Mutations in a Minibinder Designed Against a Streptomycetaceae Thiol-Disulfide Oxidoreductase

The target, a thiol-disulfide oxidoreductase from Streptomycetaceae, is represented by this sequence: MSEPVIVFDGTCGFCRTTVMHLARSRRLRLSGRLRAYQAVDLAIYGLTEQDARERMWLMHDGHLQGGAQAFAAWFATGSPVARRIGRALTLPGVRQVAEATYRLIARNRHRIPGPWEHTCAI

The starting design is a 64-residue minibinder: SEKRVLIQILRIFAGPVAAAARERVRRAERRDGGGERTRKLRERVERLIRDFAELMEDILEEED

Structure prediction before any mutation:
Amino acid sequence: MSEPVIVFDGTCGFCRTTVMHLARSRRLRLSGRLRAYQAVDLAIYGLTEQDARERMWLMHDGHLQGGAQAFAAWFATGSPVARRIGRALTLPGVRQVAEATYRLIARNRHRIPGPWEHTCAI
Amino acid sequence: SEKRVLIQILRIFAGPVAAAARERVRRAERRDGGGERTRKLRERVERLIRDFAELMEDILEEED
């Protein structure tokens, strides 16, 4: 089984915090290599800098998934708990709500006061 | 802190997702009248909601 690669915005504090806490979780036991998009050649993944700035991506076995579905795919690599969560995110109805919610959060990140680094002159 | 904000965002995410999952169960219950398949679906959805809640607690316990 090839190792999945999670591509995230390394200058985004929220993004980095999210992937680090998930990757460290002993409950989830996720697999994969974390790569800040600033440290890799995005062309290898078929991504632009704007794509990587707007959302997290997961590449596994030639399959590229973004946003909420990237989290679903990442969770599928993990423990039974993680796999249940990941599968739920792919269910009809749930998938659409999860992706819509993800996009809403990502779009409005720059308007919410918080400690995270501005990623957001996008 | 970033962790506090992360948890708030996860809660914002969890609400609509849980509601969507519960709505799928309610539709099945209206259709099937509470049969075994529907009961198992309800059990799976409620377990999922608990799993996510427990994940959020784990993240909080990872204080810096």

The site is largely helical. The binder's first helix lies along a mostly nonpolar stretch of the target that includes Phe14, Leu89, Ala98, Ile105 and Trp116. Its second helix faces target Leu28, Val81, Ile85 and Ala88, which are bordered by Arg27, Arg84 and Arg87. All structures and binding outcomes here are computed predictions, not measurements. Each mutant is made from, and compared with, the baseline, meaning the best design up to that point.

The first mutant changes binder Glu63 to Pro and ranks better than the starting design. Neither residue holds a steady contact with the target, so the interface does not explain the gain, although proline may restrain the binder's tail. Pro63 enters the baseline.

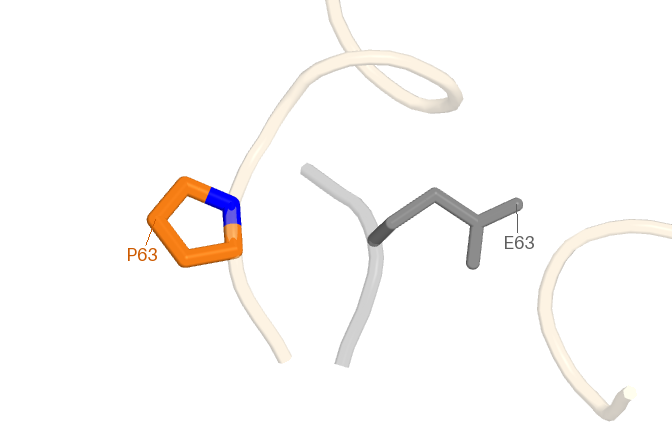
Glu63 to Pro, with the old binder laid onto the new pose and no target residue near enough to draw; close-ups show old side chains in gray, new ones in orange and target residues in blue. These views use one predicted model apiece and draw its polar contacts as dashes; only those that persist from model to model count as bonds in the text.

With Arg47 changed to Gln, computed binding goes down sharply. Binder Arg47 rests against target Arg84, so removing a like charge might be expected to help, yet the mutant cannot be placed on the target with confidence. The old contact offers no clear explanation, and Arg47 stays.

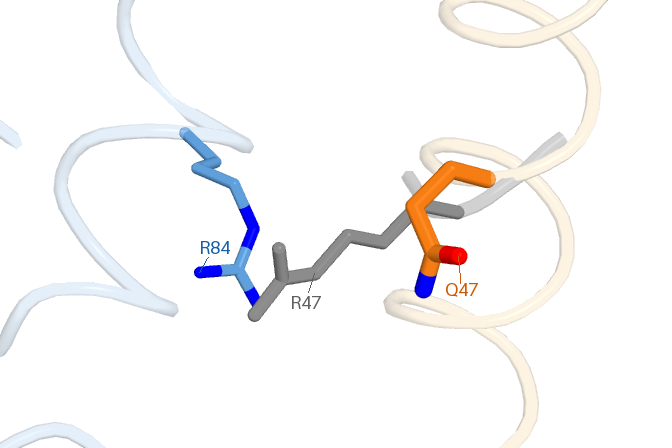
Arg47 to Gln, shown with target Arg84.

Changing Glu2 to Pro gives a mutant that is superior by the score. In the baseline, Glu2 lies against target Pro115 and Trp116, whereas the proline only grazes Thr17. The benefit may therefore come from the binder itself, since proline is often well suited to the start of a helix. Pro2 is carried forward.

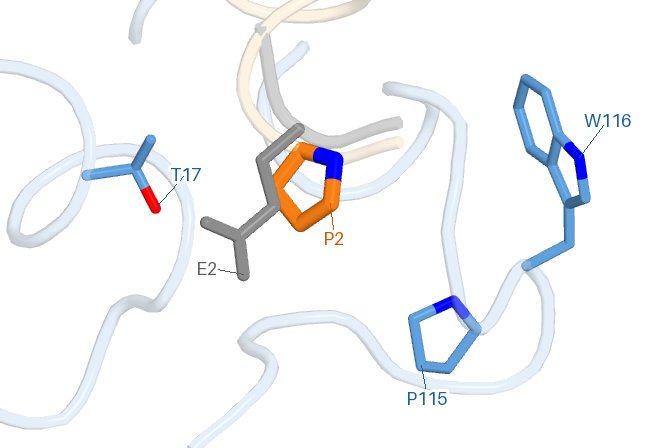
Glu2 to Pro, with target Thr17, Pro115 and Trp116.

The Asp51 to His mutant is predicted to bind far more weakly. Aspartate forms a salt bridge with target Arg84, while histidine merely brushes Val81. Binder Phe52 settles against target Ile85, but this apparently cannot replace the charge pair. The baseline keeps Asp51.

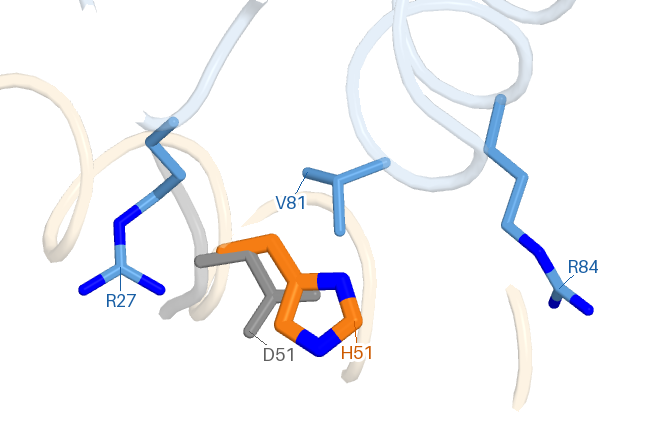
Asp51 to His, with target Arg27, Val81 and Arg84.

Replacing Glu62 with Gln ranks worse and is not adopted. The glutamate has only faint contact with target Ser25 and Arg26, while the glutamine leans on His21 and hydrogen-bonds to it and to its backbone. Elsewhere some contacts form and others go, including that of binder Phe13 with target Tyr102. Losing a negative charge near an arginine-rich stretch may cost more than the hydrogen bonds return.

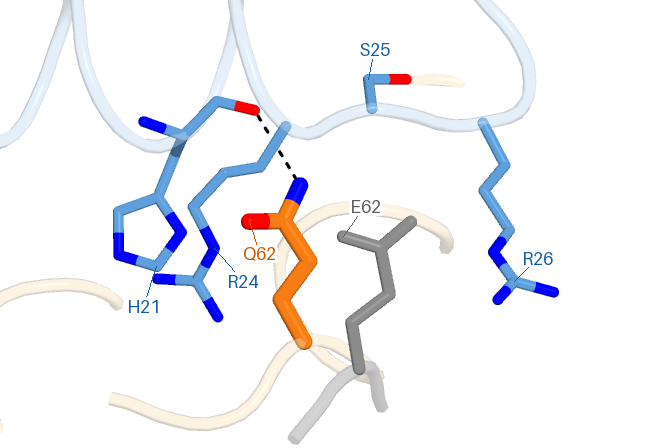
Glu62 to Gln, with target His21, Arg24, Ser25 and Arg26.

When binder Arg24 becomes Gln, computed binding goes down. The arginine lies along target Leu91 and donates a hydrogen bond to the backbone of Pro92. The shorter glutamine only skims Pro92, Gly93 and Val94, suggesting that this loop calls for a long side chain. Arg24 is retained.

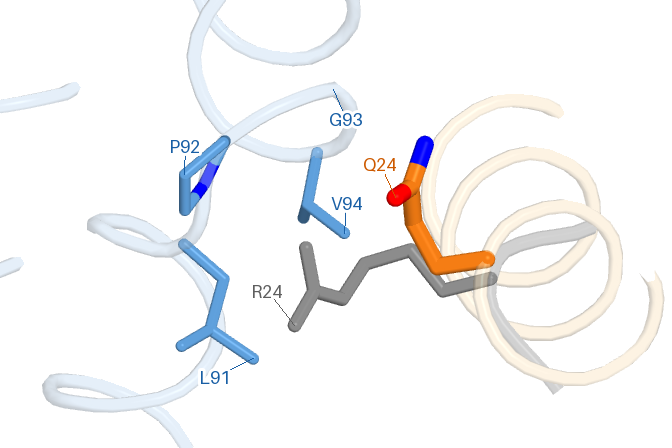
Binder Arg24 to Gln, beside target Leu91, Pro92, Gly93 and Val94.

The Leu55 to Gly mutant is far inferior by the score and is discarded. Leucine fits against target Arg27 and Leu28, and without it no reliable pose emerges. Glycine removes that nonpolar surface and also tends to destabilize helices, so either effect could contribute.

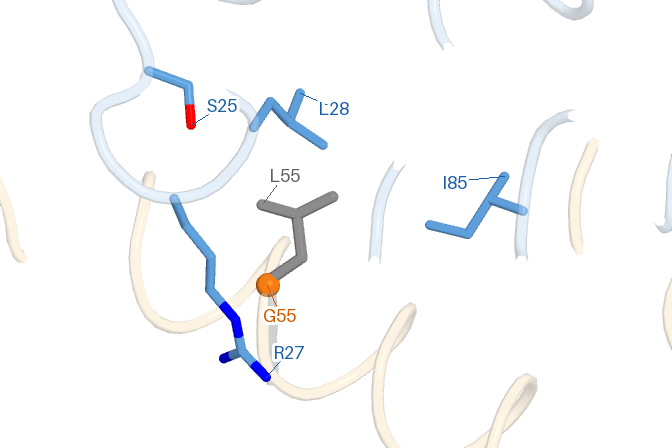
Leu55 to Gly, laid onto the baseline pose, with target Ser25, Arg27, Leu28 and Ile85.

Exchanging Phe52 for Met gives a mutant predicted to bind more weakly. Phenylalanine makes glancing contact with target Ile85, and methionine makes no steady contact. Other contacts shift, and binder Arg24 loses its hydrogen bond to target Pro92. The ring, which stays in the baseline, may help mainly by holding the binder's helices in position.

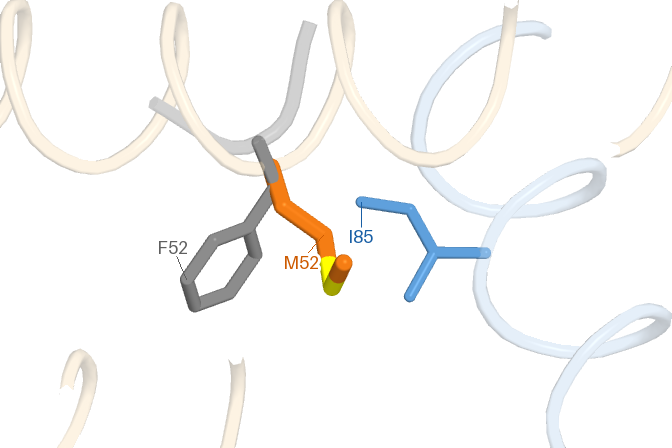
Phe52 to Met, next to target Ile85.

A double mutant, Leu55 to Phe with Asp64 to Leu, ranks far worse and is set aside. Its placement is uncertain, so there are no new contacts to interpret. Leu55 sits against target Arg27 and Leu28, while Asp64 is only loosely associated with target His21 and Arg24. A ring that fits poorly at position 55 is a plausible cause, but the two mutations cannot be separated here.

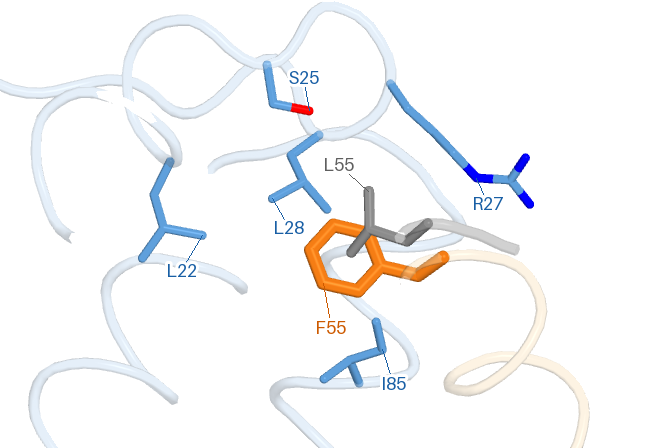
Leu55 to Phe, with target Leu22, Ser25, Arg27, Leu28 and Ile85.

Mutating Phe13 to Asn makes computed binding go down steeply. The phenyl ring nestles among target Leu89, Ala98, Thr101, Tyr102 and Ile105. A small polar amide is unlikely to fill this largely hydrophobic surface, and the mutant has no dependable pose. Phe13 remains.

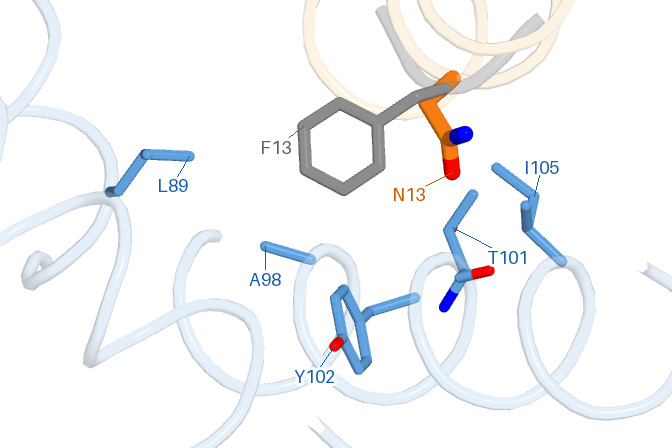
Phe13 to Asn, laid onto the baseline pose, with target Leu89, Ala98, Thr101, Tyr102 and Ile105.

Leu55 to Glu, combined with Glu62 to Gln, is predicted to bind much more weakly. The mutant cannot be positioned reliably, and neither mutation is kept. Since Gln62 alone causes a smaller decline, Glu55 probably adds to the damage. Glutamate could in principle pair with target Arg27, but it would also put a charge against Leu28, where leucine offers a nonpolar match.

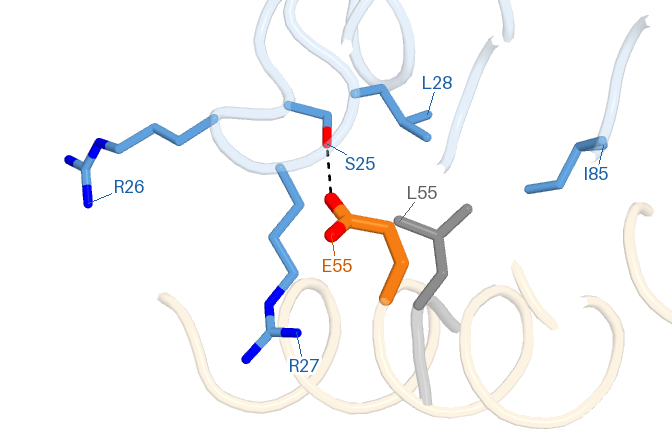
Leu55 to Glu, with target Ser25, Arg26, Arg27, Leu28 and Ile85.

The mutant carrying Asp58 to Glu and Glu62 to Ala is much inferior by the score. In the baseline, Asp58 lies against target Arg27 and forms a salt bridge with it, while Glu62 hovers near Ser25 and Arg26. The mutations lengthen one acid and remove the other. With no trustworthy pose, the loss cannot be assigned to either, and both are dropped.

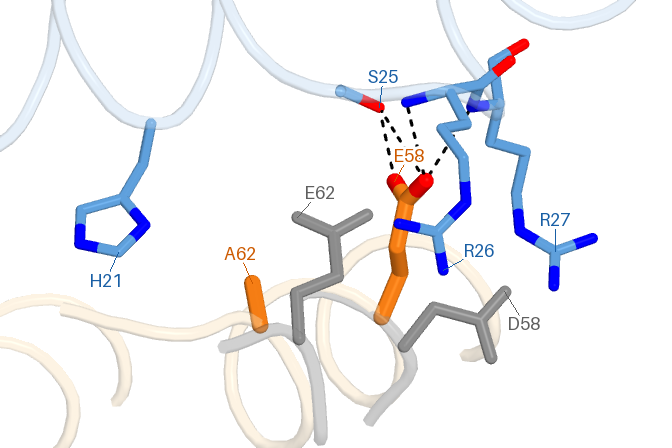
Asp58 to Glu and Glu62 to Ala, with target His21, Ser25, Arg26 and Arg27.

Pairing Arg47 to Gln with Asp58 to Met yields a mutant predicted to bind more tightly. Arg47 has no steady contact in the current baseline, whereas Gln47 rests on target Arg84. Met58 gives up the salt bridge to target Arg27 but still lies against that residue, and also reaches Leu28 and Val81. Among other shifts, binder Val17 gains contact with target Leu89. Because Gln47 alone fares badly in an earlier baseline, the added nonpolar contact of Met58 is an attractive explanation, but Met58 is not tested alone. Both mutations enter the baseline.

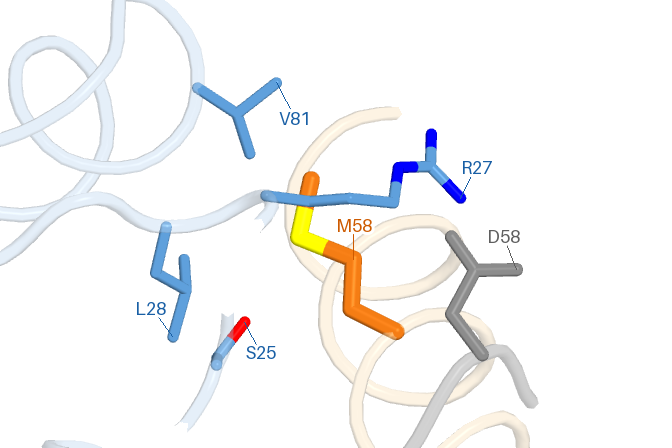
Asp58 to Met, with target Ser25, Arg27, Leu28 and Val81.

The Glu54 to Ala mutant ranks worse than this new baseline. Glutamate forms a salt bridge with target Arg27, whereas alanine just reaches Val81. Although binder Phe13 regains contact with target Tyr102, the charge pair seems to be worth more, and Glu54 is kept.

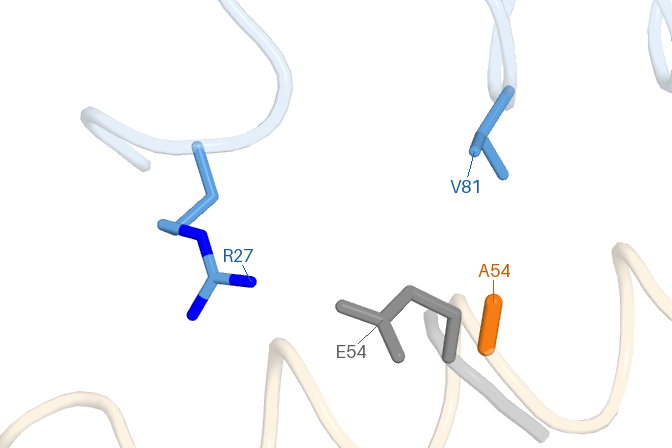
Glu54 to Ala, with target Arg27 and Val81.

Returning Met58 to Asp while changing Glu62 to Ala sends computed binding far down, so the baseline stands. The mutant, whose pose is unresolved, lacks both the methionine that covers target Leu28 and Val81 and the glutamate that now hydrogen-bonds to His21 and Ser25. Either loss could matter, as both Ala62 and the pairing of Gln47 with Asp58 occur in earlier poorly ranked mutants.

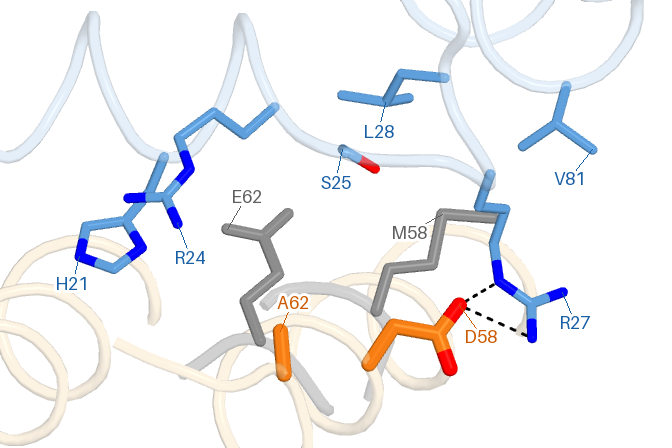
Met58 to Asp and Glu62 to Ala, with target His21, Arg24, Ser25, Arg27, Leu28 and Val81.

Val5 to Thr together with Asp64 to Asn leaves computed binding essentially unchanged. Threonine, similar in shape to valine, preserves the contact with target Trp116 and adds a hydrogen bond to the backbone of Pro113. Asn64 loses the aspartate's faint contact with target His21. With no net benefit, neither is adopted.

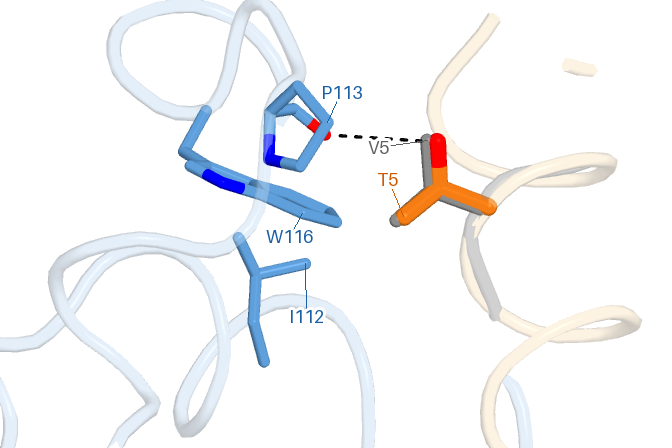
Val5 to Thr, with target Ile112, Pro113 and Trp116.

Asp64 to Asn on its own ranks about level with the baseline, which is retained. Aspartate grazes target His21, and asparagine grazes His21 and Arg24, so the terminal charge seems to matter little. This also suggests that Thr5 in the preceding mutant is roughly neutral despite its hydrogen bond.

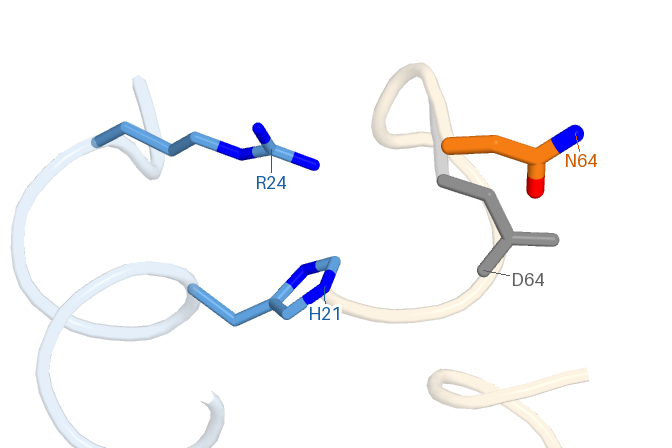
Asp64 to Asn, with target His21 and Arg24.

Changing Val17 to Asp and Asp51 to Asn gives a mutant that is far inferior by the score and is not kept. No convincing pose is found. One mutation puts a charge where valine meets target Leu89 and Ala98, and the other removes the charge that pairs with target Arg84. The latter echoes the His51 result, but either mutation could be responsible.

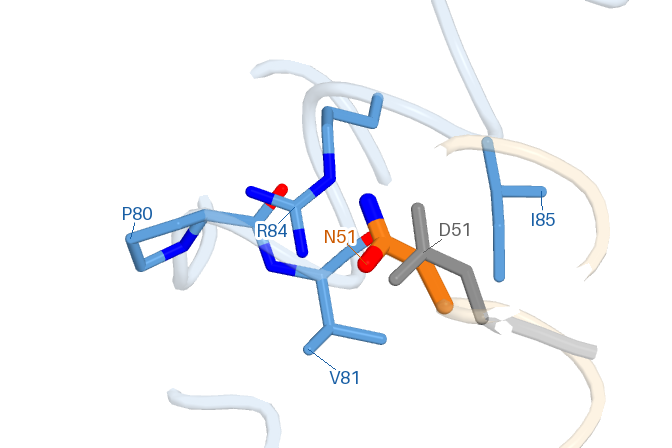
Asp51 to Asn, laid onto the baseline pose, with target Pro80, Val81, Arg84 and Ile85.

The best design overall carries Glu2 to Pro, Arg47 to Gln, Asp58 to Met and Glu63 to Pro. It ranks far better than the starting design, and its interface is predicted with confidence. Its sequence is: SPKRVLIQILRIFAGPVAAAARERVRRAERRDGGGERTRKLRERVEQLIRDFAELMEMILEEPD

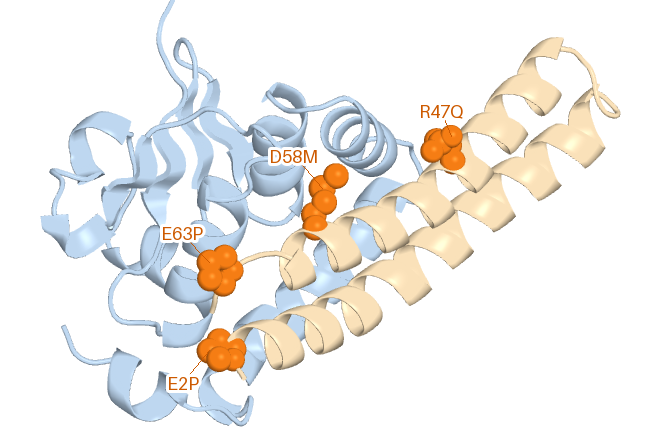
The final complex, with the target in pale blue, the binder in pale orange and the side chains that differ from the start as orange spheres.

For this target, the predictions favor nonpolar contact along both binder helices, with acids placed to meet the bordering arginines. On the first helix, they favor a large hydrophobic residue such as Phe13 against target Leu89, Ala98, Thr101 and Ile105, and a long Arg24 reaching the Pro92 loop. Binder Leu6, Ile9, Val17 and Ala20 extend the nonpolar face, though none is tested alone. On the second helix, they favor Leu55 against target Leu28, Phe52 beside Ile85, and Met58 over Leu28 and Val81 in combination with Gln47. Binder Asp51 and Glu54 supply the acids for target Arg84 and Arg27, respectively.

Near the binder's ends, the predictions favor proline at positions 2 and 63 and glutamate at 62, while tolerating Thr5 and Asn64. They argue against a small polar residue at 13, departing from leucine at 55, neutralizing the acids at 51, 54 or 62, and introducing Gln47 without Met58. A new hydrogen bond does not by itself improve predicted binding at this site.